Side-chain swaps in a nanobody against bacteriocin-protection protein

Target, bacteriocin-protection protein: MLKKGEHIEGIPEELQLLLDQNPTANAFFESLAKSYKQGYCDWVGSAKQEATRTTRAQKALLMLLNNQKTLKT

Starting nanobody, numbered sequentially along the chain: QVQLVETGGGLVQPGGSLRLSCTASGFTSQQHRMHWVRQAPGKGLEWLSSISRGGTFISYADSVKGRFTISRDNAKNTLYLQMNSLQPDDTAVYFCARSIYRLGRYELDYWGQGTQVTVSS

Backbone model:
């Protein structure tokens, strides 16, 4: 049940698109603890411009393919 | 000013159909994931459907899957909900809402005033 000011679970669509196309990255992402998933998602999804979200999603995909749990590299 | 205005509600017989519209002003709706939510009399808010900014990802609550279809028209800055096979349990006020992505989730930050849908014989 939702109230005004409520939220809906989900990852940013720009990241979801890439994970749908890469089962290996998706499997690693899904294996992460919530805080690690949130880190990737917040970095990608909070960007205000579409081009920035797309670029960040692409970088996140590469990091996930390298088995990185965090954005620090 | 950000505004969302729902239209298309009304009285319909069981088994009937309605198409709800949600017109956005004060922002470009295609830059936001958009949602339909309803509130039945005496009940809390129930999420029904979401559509992504690009329209590629669409999701539905189990209670409406197969009967309701969300869509958007970027040229008209408008969100739609096609509702088929309506039943008395679908009686509710239907809201559209936009979201922003924050803290790992979609936060619903602006809501319309709602449109009444009543399904009765």
């Amino acid at each position: 049940m939702l109230k005004k000011g409520e939220h809906i679970e989900g990852i940013p669509e720009e990241l979801q698109l890439l994970l749908d196309q890469n089962p290996t990255a998706n499997a690693f992402f899904e294996s992460l603890a919530k805080s690690y998933k949130q880190g990737y998602c917040d970095w990608v999804g909070s960007a205000k411009q579409e081009a920035t979200r797309t670029t960040r999603a692409q970088k996140a995909l590469l990091m996930l393919l390298n088995n990185q749990k965090t954005l620090k590299t | 000013q950000v505004q969302l205005v729902e239209t298309g509600g009304g009285l319909v017989q069981p088994g009937g159909s309605l198409r709800l519209s949600c017109t956005a002003s004060g922002f470009t709706s295609q830059q936001h994931r958009m949602h339909w939510v309803r509130q039945a009399p005496g009940k809390g808010l129930e999420w029904l459907s979401s559509i992504s900014r690009g329209g590629t990802f669409i999701s539905y609550a189990d209670s409406v899957k197969g009967r309701f279809t969300i869509s958007r028209d970027n040229a008209k800055n408008t969100l739609y909900l096609q509702m088929n096979s309506l039943q008395p349990d679908d009686t509710a006020v239907y809201f559209c809402a936009r979201s922003i992505y924050r803290l790992g989730r979609y936060e619903l930050d602006y809501w319309g005033q709602g449109t009444q849908v009543t399904v009765s014989s």

All structures and all changes in binding were predictions, not measurements.

1. The first trial, Arg33→Tyr in the binder's CDR1, sent computed binding down. Arg33 had only grazed target Glu13, and the tyrosine variant could not be placed reliably on the target. So faint a contact did not explain the loss. The starting design remained the template, the best design so far and the basis for the next swap.

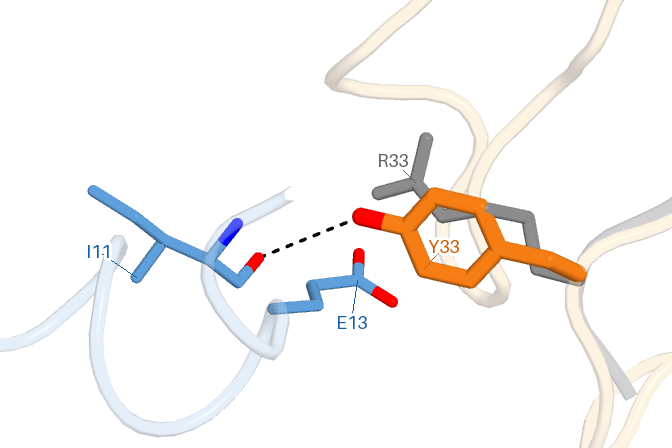
Arg33→Tyr near target Ile11 and Glu13, with the old side chain gray, the new one orange and target residues blue. Each close-up shows one of several predicted models, with close polar atoms joined by dashes; a bond that most other predictions lack is treated as absent in the text.

2. With Leu103→Arg in CDR3, computed binding went up, and this variant became the template. The residue's backbone kept its hydrogen bond to target Asp42 and lost the one to Gln38, while binder Trp111 gained contact with target Leu2. A positive side chain may have suited the surroundings of acidic Asp42, although no salt bridge appeared.

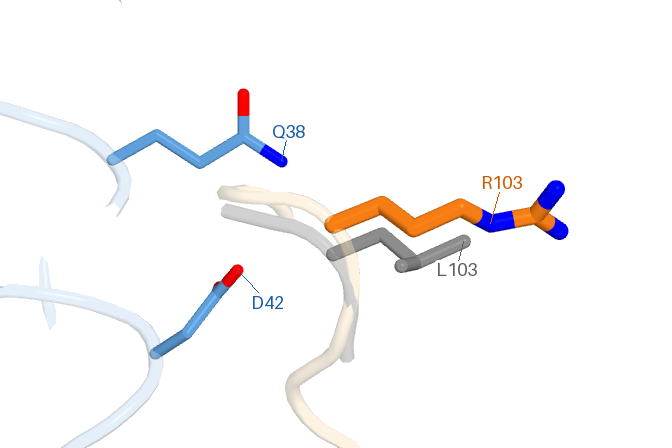
Leu103→Arg beside target Gln38 and Asp42.

3. Tyr101→Arg in CDR3 drove computed binding far down and was dropped. The tyrosine had hydrogen-bonded to the backbone of target Gly10 and rested against Ile11, Pro12, Cys41, Asp42 and Gly45. Arginine gave no dependable model of the complex. A flexible, charged chain was probably a poor substitute for a ring on this largely nonpolar patch.

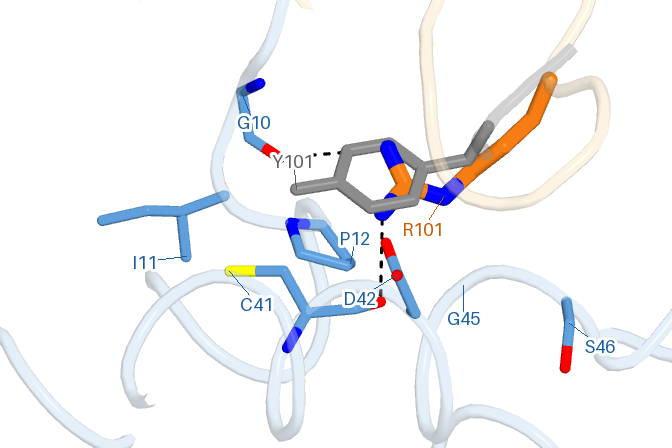
Tyr101→Arg among target Gly10, Ile11, Pro12, Cys41, Asp42 and Gly45.

4. After Arg105→Phe in CDR3, computed binding went down, so the template stood. Arg105 had lain against target His7 and hydrogen-bonded to it, whereas the variant's placement was uncertain. A rigid ring with no polar group may have fitted this spot poorly.

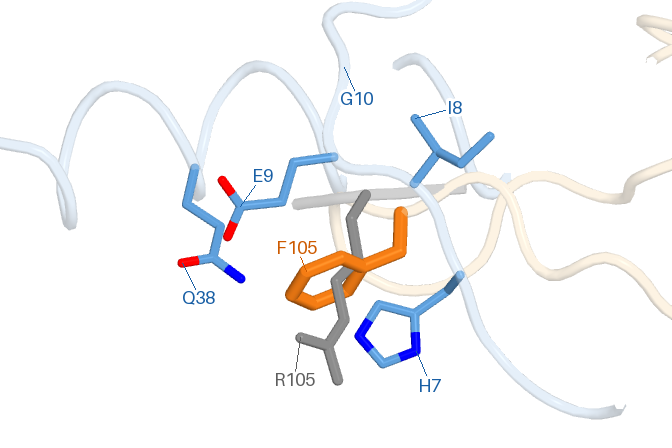
Arg105→Phe near target His7, Ile8, Glu9 and Gly10.

5. Phe57→Tyr + Leu108→Phe, in CDR2 and CDR3, left computed binding about level, and neither swap was kept. Tyr57 still touched target Glu13 and Gln16 but traded contact with Leu17 for a hydrogen bond to Asp20. Phe108 preserved the backbone bond to target Glu6 but lost Ile8, and binder Tyr101 lost contact with target Asp42. Gains and losses may have cancelled.

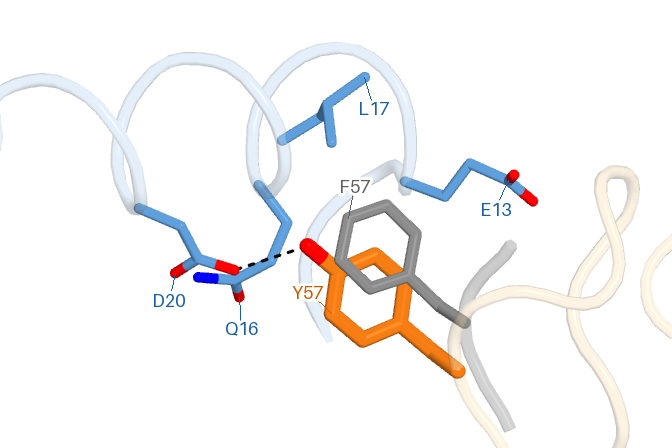
Phe57→Tyr with target Glu13, Gln16, Leu17 and Asp20.

6. Gly54→His in CDR2 moved computed binding up and entered the template. The glycine backbone had hydrogen-bonded to target Glu13; histidine bonded to Glu50 instead. Its ring can donate a hydrogen bond to a carboxylate, which plausibly outweighed the contacts lost between binder Tyr101 and target Asp42 and between binder Trp111 and target Leu2.

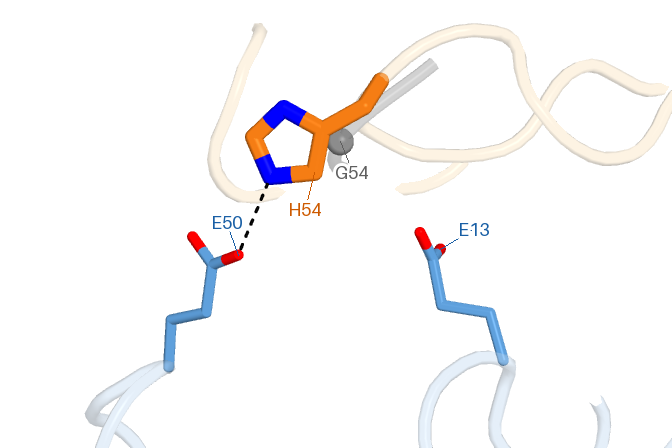
Gly54→His with target Glu13 and Glu50.

7. For Leu108→Ala in CDR3, computed binding went sharply down, and the leucine stayed. Leu108 had paired backbone to backbone with target Glu6 while leaning on Glu6 and Ile8. No trustworthy complex emerged with alanine. Since alanine can make the same backbone bond, the likely deficit was hydrophobic bulk, which both leucine and phenylalanine had supplied.

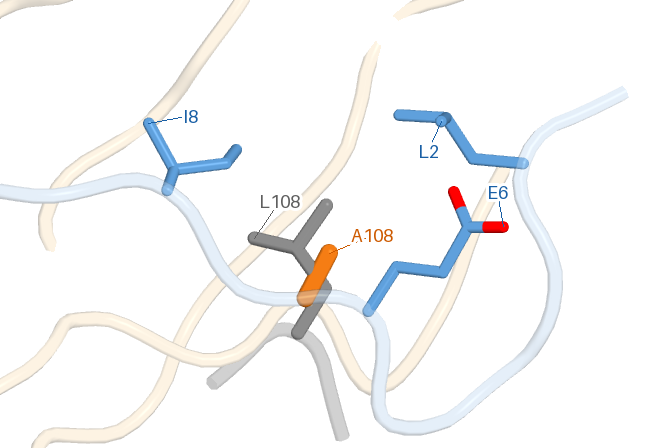
Leu108→Ala near target Leu2, Glu6 and Ile8.

8. Tyr101→Ser took computed binding far down, leaving the template unchanged. The variant had no reliable position on the target. Serine retained a hydroxyl but was presumably too short to reach the backbone of target Gly10 or to cover Ile11, Pro12, Cys41 and Gly45 as the ring had.

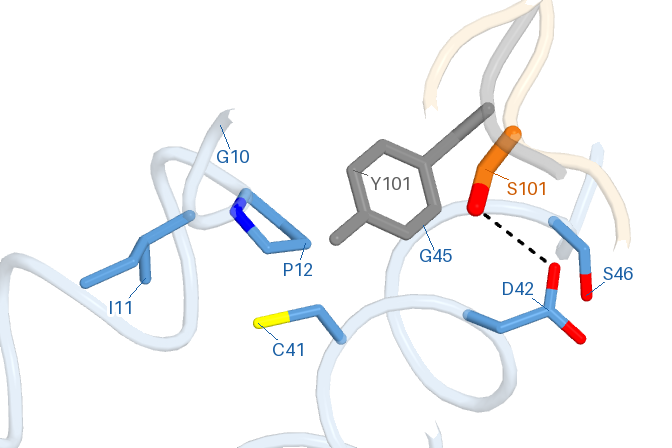
Tyr101→Ser among target Gly10, Ile11, Pro12, Cys41 and Gly45.

9. With Arg53→Glu + Phe57→Met in CDR2, computed binding went up, and both swaps joined the template. Binder Arg53 had formed salt bridges with target Glu13 and Glu14 but sat close to the target's own Arg53. Glu53 bridged to that arginine, though it lay near the like-charged target Glu50. Met57 kept contact with target Glu13 and Leu17 but not Gln16. Elsewhere, binder Arg33 gained a salt bridge to target Glu14 while nearing target Arg53, binder Ser52 bonded to target Glu50, and binder Tyr106 let go of target Gly10 and Ile11. The altered charge pairing may have helped, but this trial could not separate the swaps.

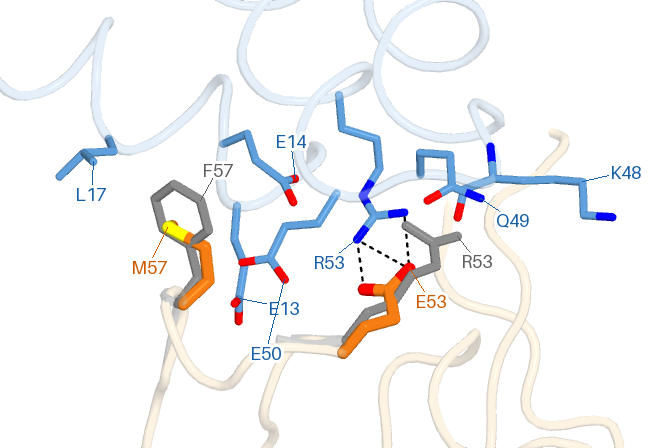
Arg53→Glu + Phe57→Met, with the old binder laid onto the new pose, near target Glu13, Glu14, Leu17, Glu50 and Arg53.

10. The reversal Met57→Phe made little difference to computed binding, so methionine remained. Phenylalanine touched target Glu13 and Leu17, as methionine had, and added Glu14, while binder Ser52 lost its bond to target Glu50. Either hydrophobic side chain served, which pointed to Glu53 as the main source of the previous gain.

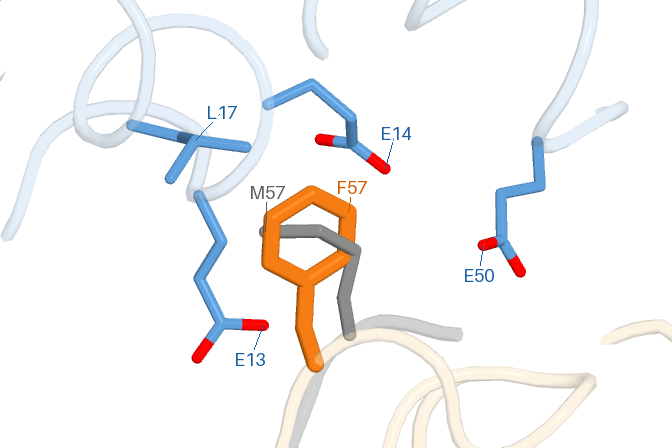
Met57→Phe with target Glu13, Glu14, Leu17 and Glu50.

11. After Arg103→Lys in CDR3, computed binding held roughly steady, and the template kept arginine. Lysine preserved both the positive charge and the backbone hydrogen bond to target Asp42, suggesting that arginine's particular head group was not needed.

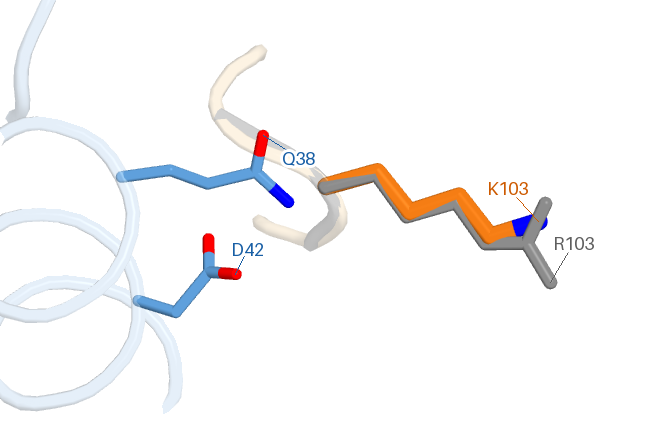
Arg103→Lys beside target Gln38 and Asp42.

12. Glu53→Tyr in CDR2 brought computed binding up and gave a new template. Tyrosine gave up the salt bridge to target Arg53, but it lay against target Glu50 and bonded to it through its own backbone. CDR1 also engaged: binder Ser29 hydrogen-bonded to target Gln49, binder Gln30 touched target Lys48, and binder Gln31 paired with that lysine's backbone. Binder Arg33 left target Glu14 and Arg53, and binder Ser52 lost its bond to target Glu50. Relief of repulsion near Glu50 and the new loop contacts probably outweighed the losses.

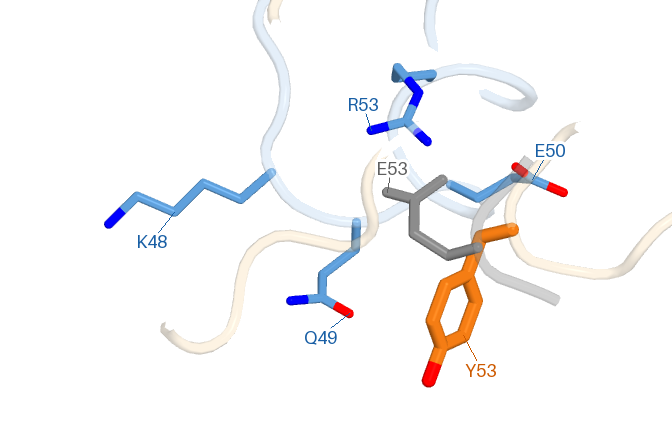
Glu53→Tyr with target Lys48, Gln49, Glu50 and Arg53.

13. With Tyr53→Leu, computed binding went steeply down, and tyrosine was retained. Leucine still touched target Glu50 but lacked the backbone bond to it, and hydrogen bonds from binder Ser29 and Gln31 to the target's Lys48–Gln49 loop disappeared. The tyrosine seemed to support the neighbouring CDR1 in a way that a branched aliphatic chain could not.

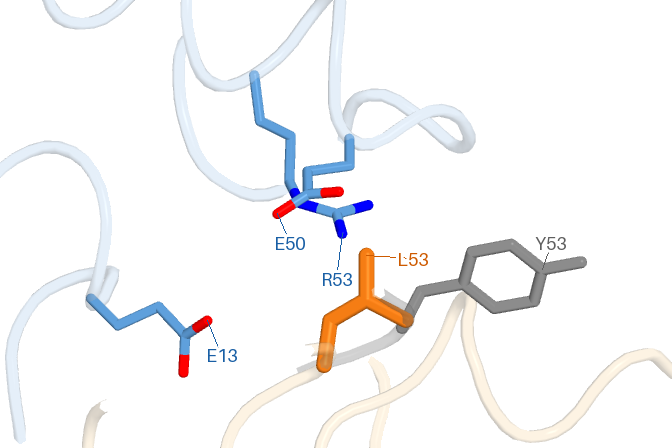
Tyr53→Leu near target Glu13, Glu50 and Arg53.

14. His35→Thr + Tyr101→Phe, in CDR1 and CDR3, pushed computed binding far down, and both were discarded. Thr35 did not maintain histidine's contact with target Ile8, which binder Leu108 also lost. Phe101 covered the same patch as tyrosine but had no hydroxyl to bond to the backbone of target Gly10. Uncovering Ile8, losing that bond, or both could have been responsible.

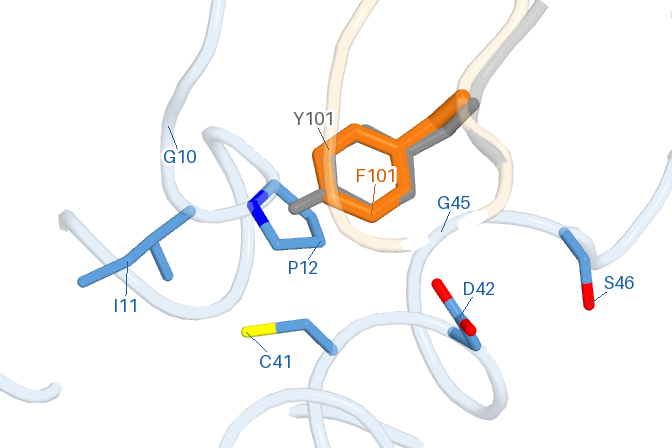
Tyr101→Phe among target Gly10, Ile11, Pro12, Cys41, Asp42 and Gly45.

15. For Gln30→Ser + Gln31→Phe in CDR1, computed binding went down by a wide margin, and the template stood. Gln30 had rested on target Lys48, and Gln31 had hydrogen-bonded to target Lys48, Gln49, Glu50 and Arg53. Ser30 made no lasting contact, and Phe31 merely brushed Lys48 and Arg53. Binder Ser29, Tyr53 and His54 also lost backbone bonds, although Tyr53 gained contact with target Arg53. The polar network apparently unravelled, but neither swap could be blamed alone.

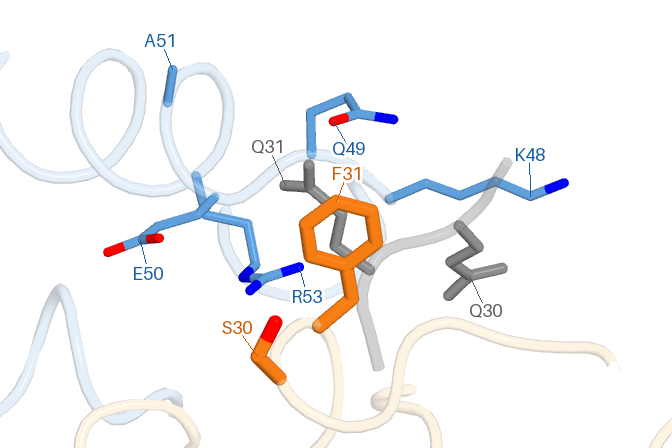
Gln30→Ser + Gln31→Phe with target Lys48, Gln49, Glu50, Ala51 and Arg53.

16. Arg105→Thr in CDR3 left computed binding essentially unchanged and was not adopted. Threonine kept the contact with target His7 and added a hydrogen bond to the backbone of Ile8, while binder Glu107 also reached His7. Given the earlier phenylalanine result, this position seemed to favor polarity without needing a positive charge.

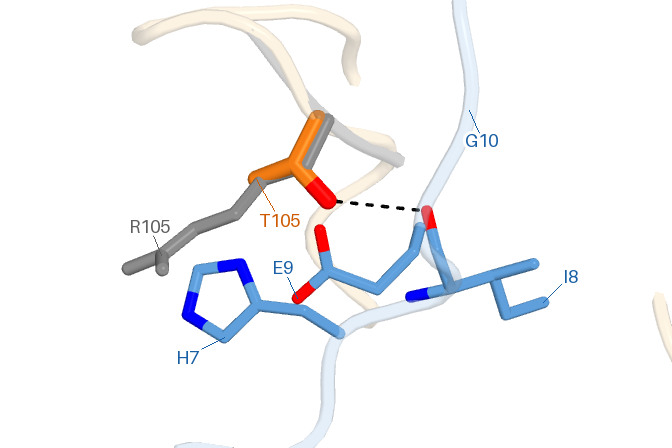
Arg105→Thr near target His7, Ile8, Glu9 and Gly10.

The best design overall was the template from trial 12. It carried Arg53→Tyr + Gly54→His + Phe57→Met + Leu103→Arg, and its computed binding was far above that of the start.

Final nanobody: QVQLVETGGGLVQPGGSLRLSCTASGFTSQQHRMHWVRQAPGKGLEWLSSISYHGTMISYADSVKGRFTISRDNAKNTLYLQMNSLQPDDTAVYFCARSIYRRGRYELDYWGQGTQVTVSS

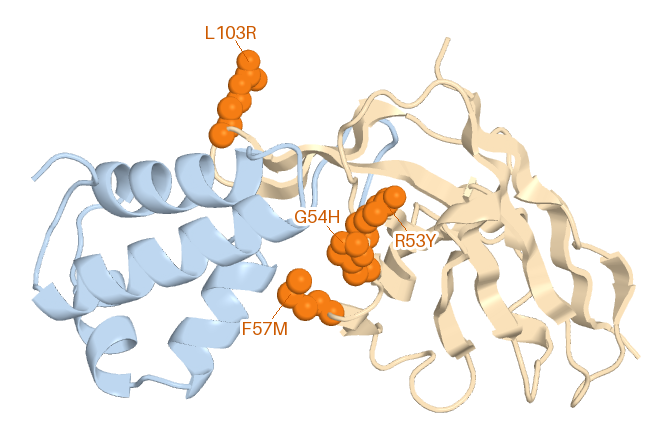
The whole final complex, with the target pale blue, the binder pale orange and side chains that differ from the start as orange spheres.

In CDR3, the predictions favored tyrosine at binder position 101, its ring on the target patch around Ile11, Pro12 and Cys41 and its hydroxyl at Gly10. They also favored a bulky hydrophobic residue at 108, where leucine joined binder His35 and Trp47 around target Ile8, and arginine or lysine at 103, beside target Asp42. In the other loops they preferred binder Tyr53 and His54 against target Glu50, with glutamines at 30 and 31 along the target's Lys48–Gln49 loop. Binder position 57 accepted methionine or phenylalanine, and 105 arginine or threonine.

The predictions argued against arginine or serine at binder position 101, alanine at 108, leucine at 53, tyrosine at 33 and phenylalanine at 105. They likewise disfavored the paired swaps that stripped CDR1 of its glutamines or removed His35 together with the Tyr101 hydroxyl.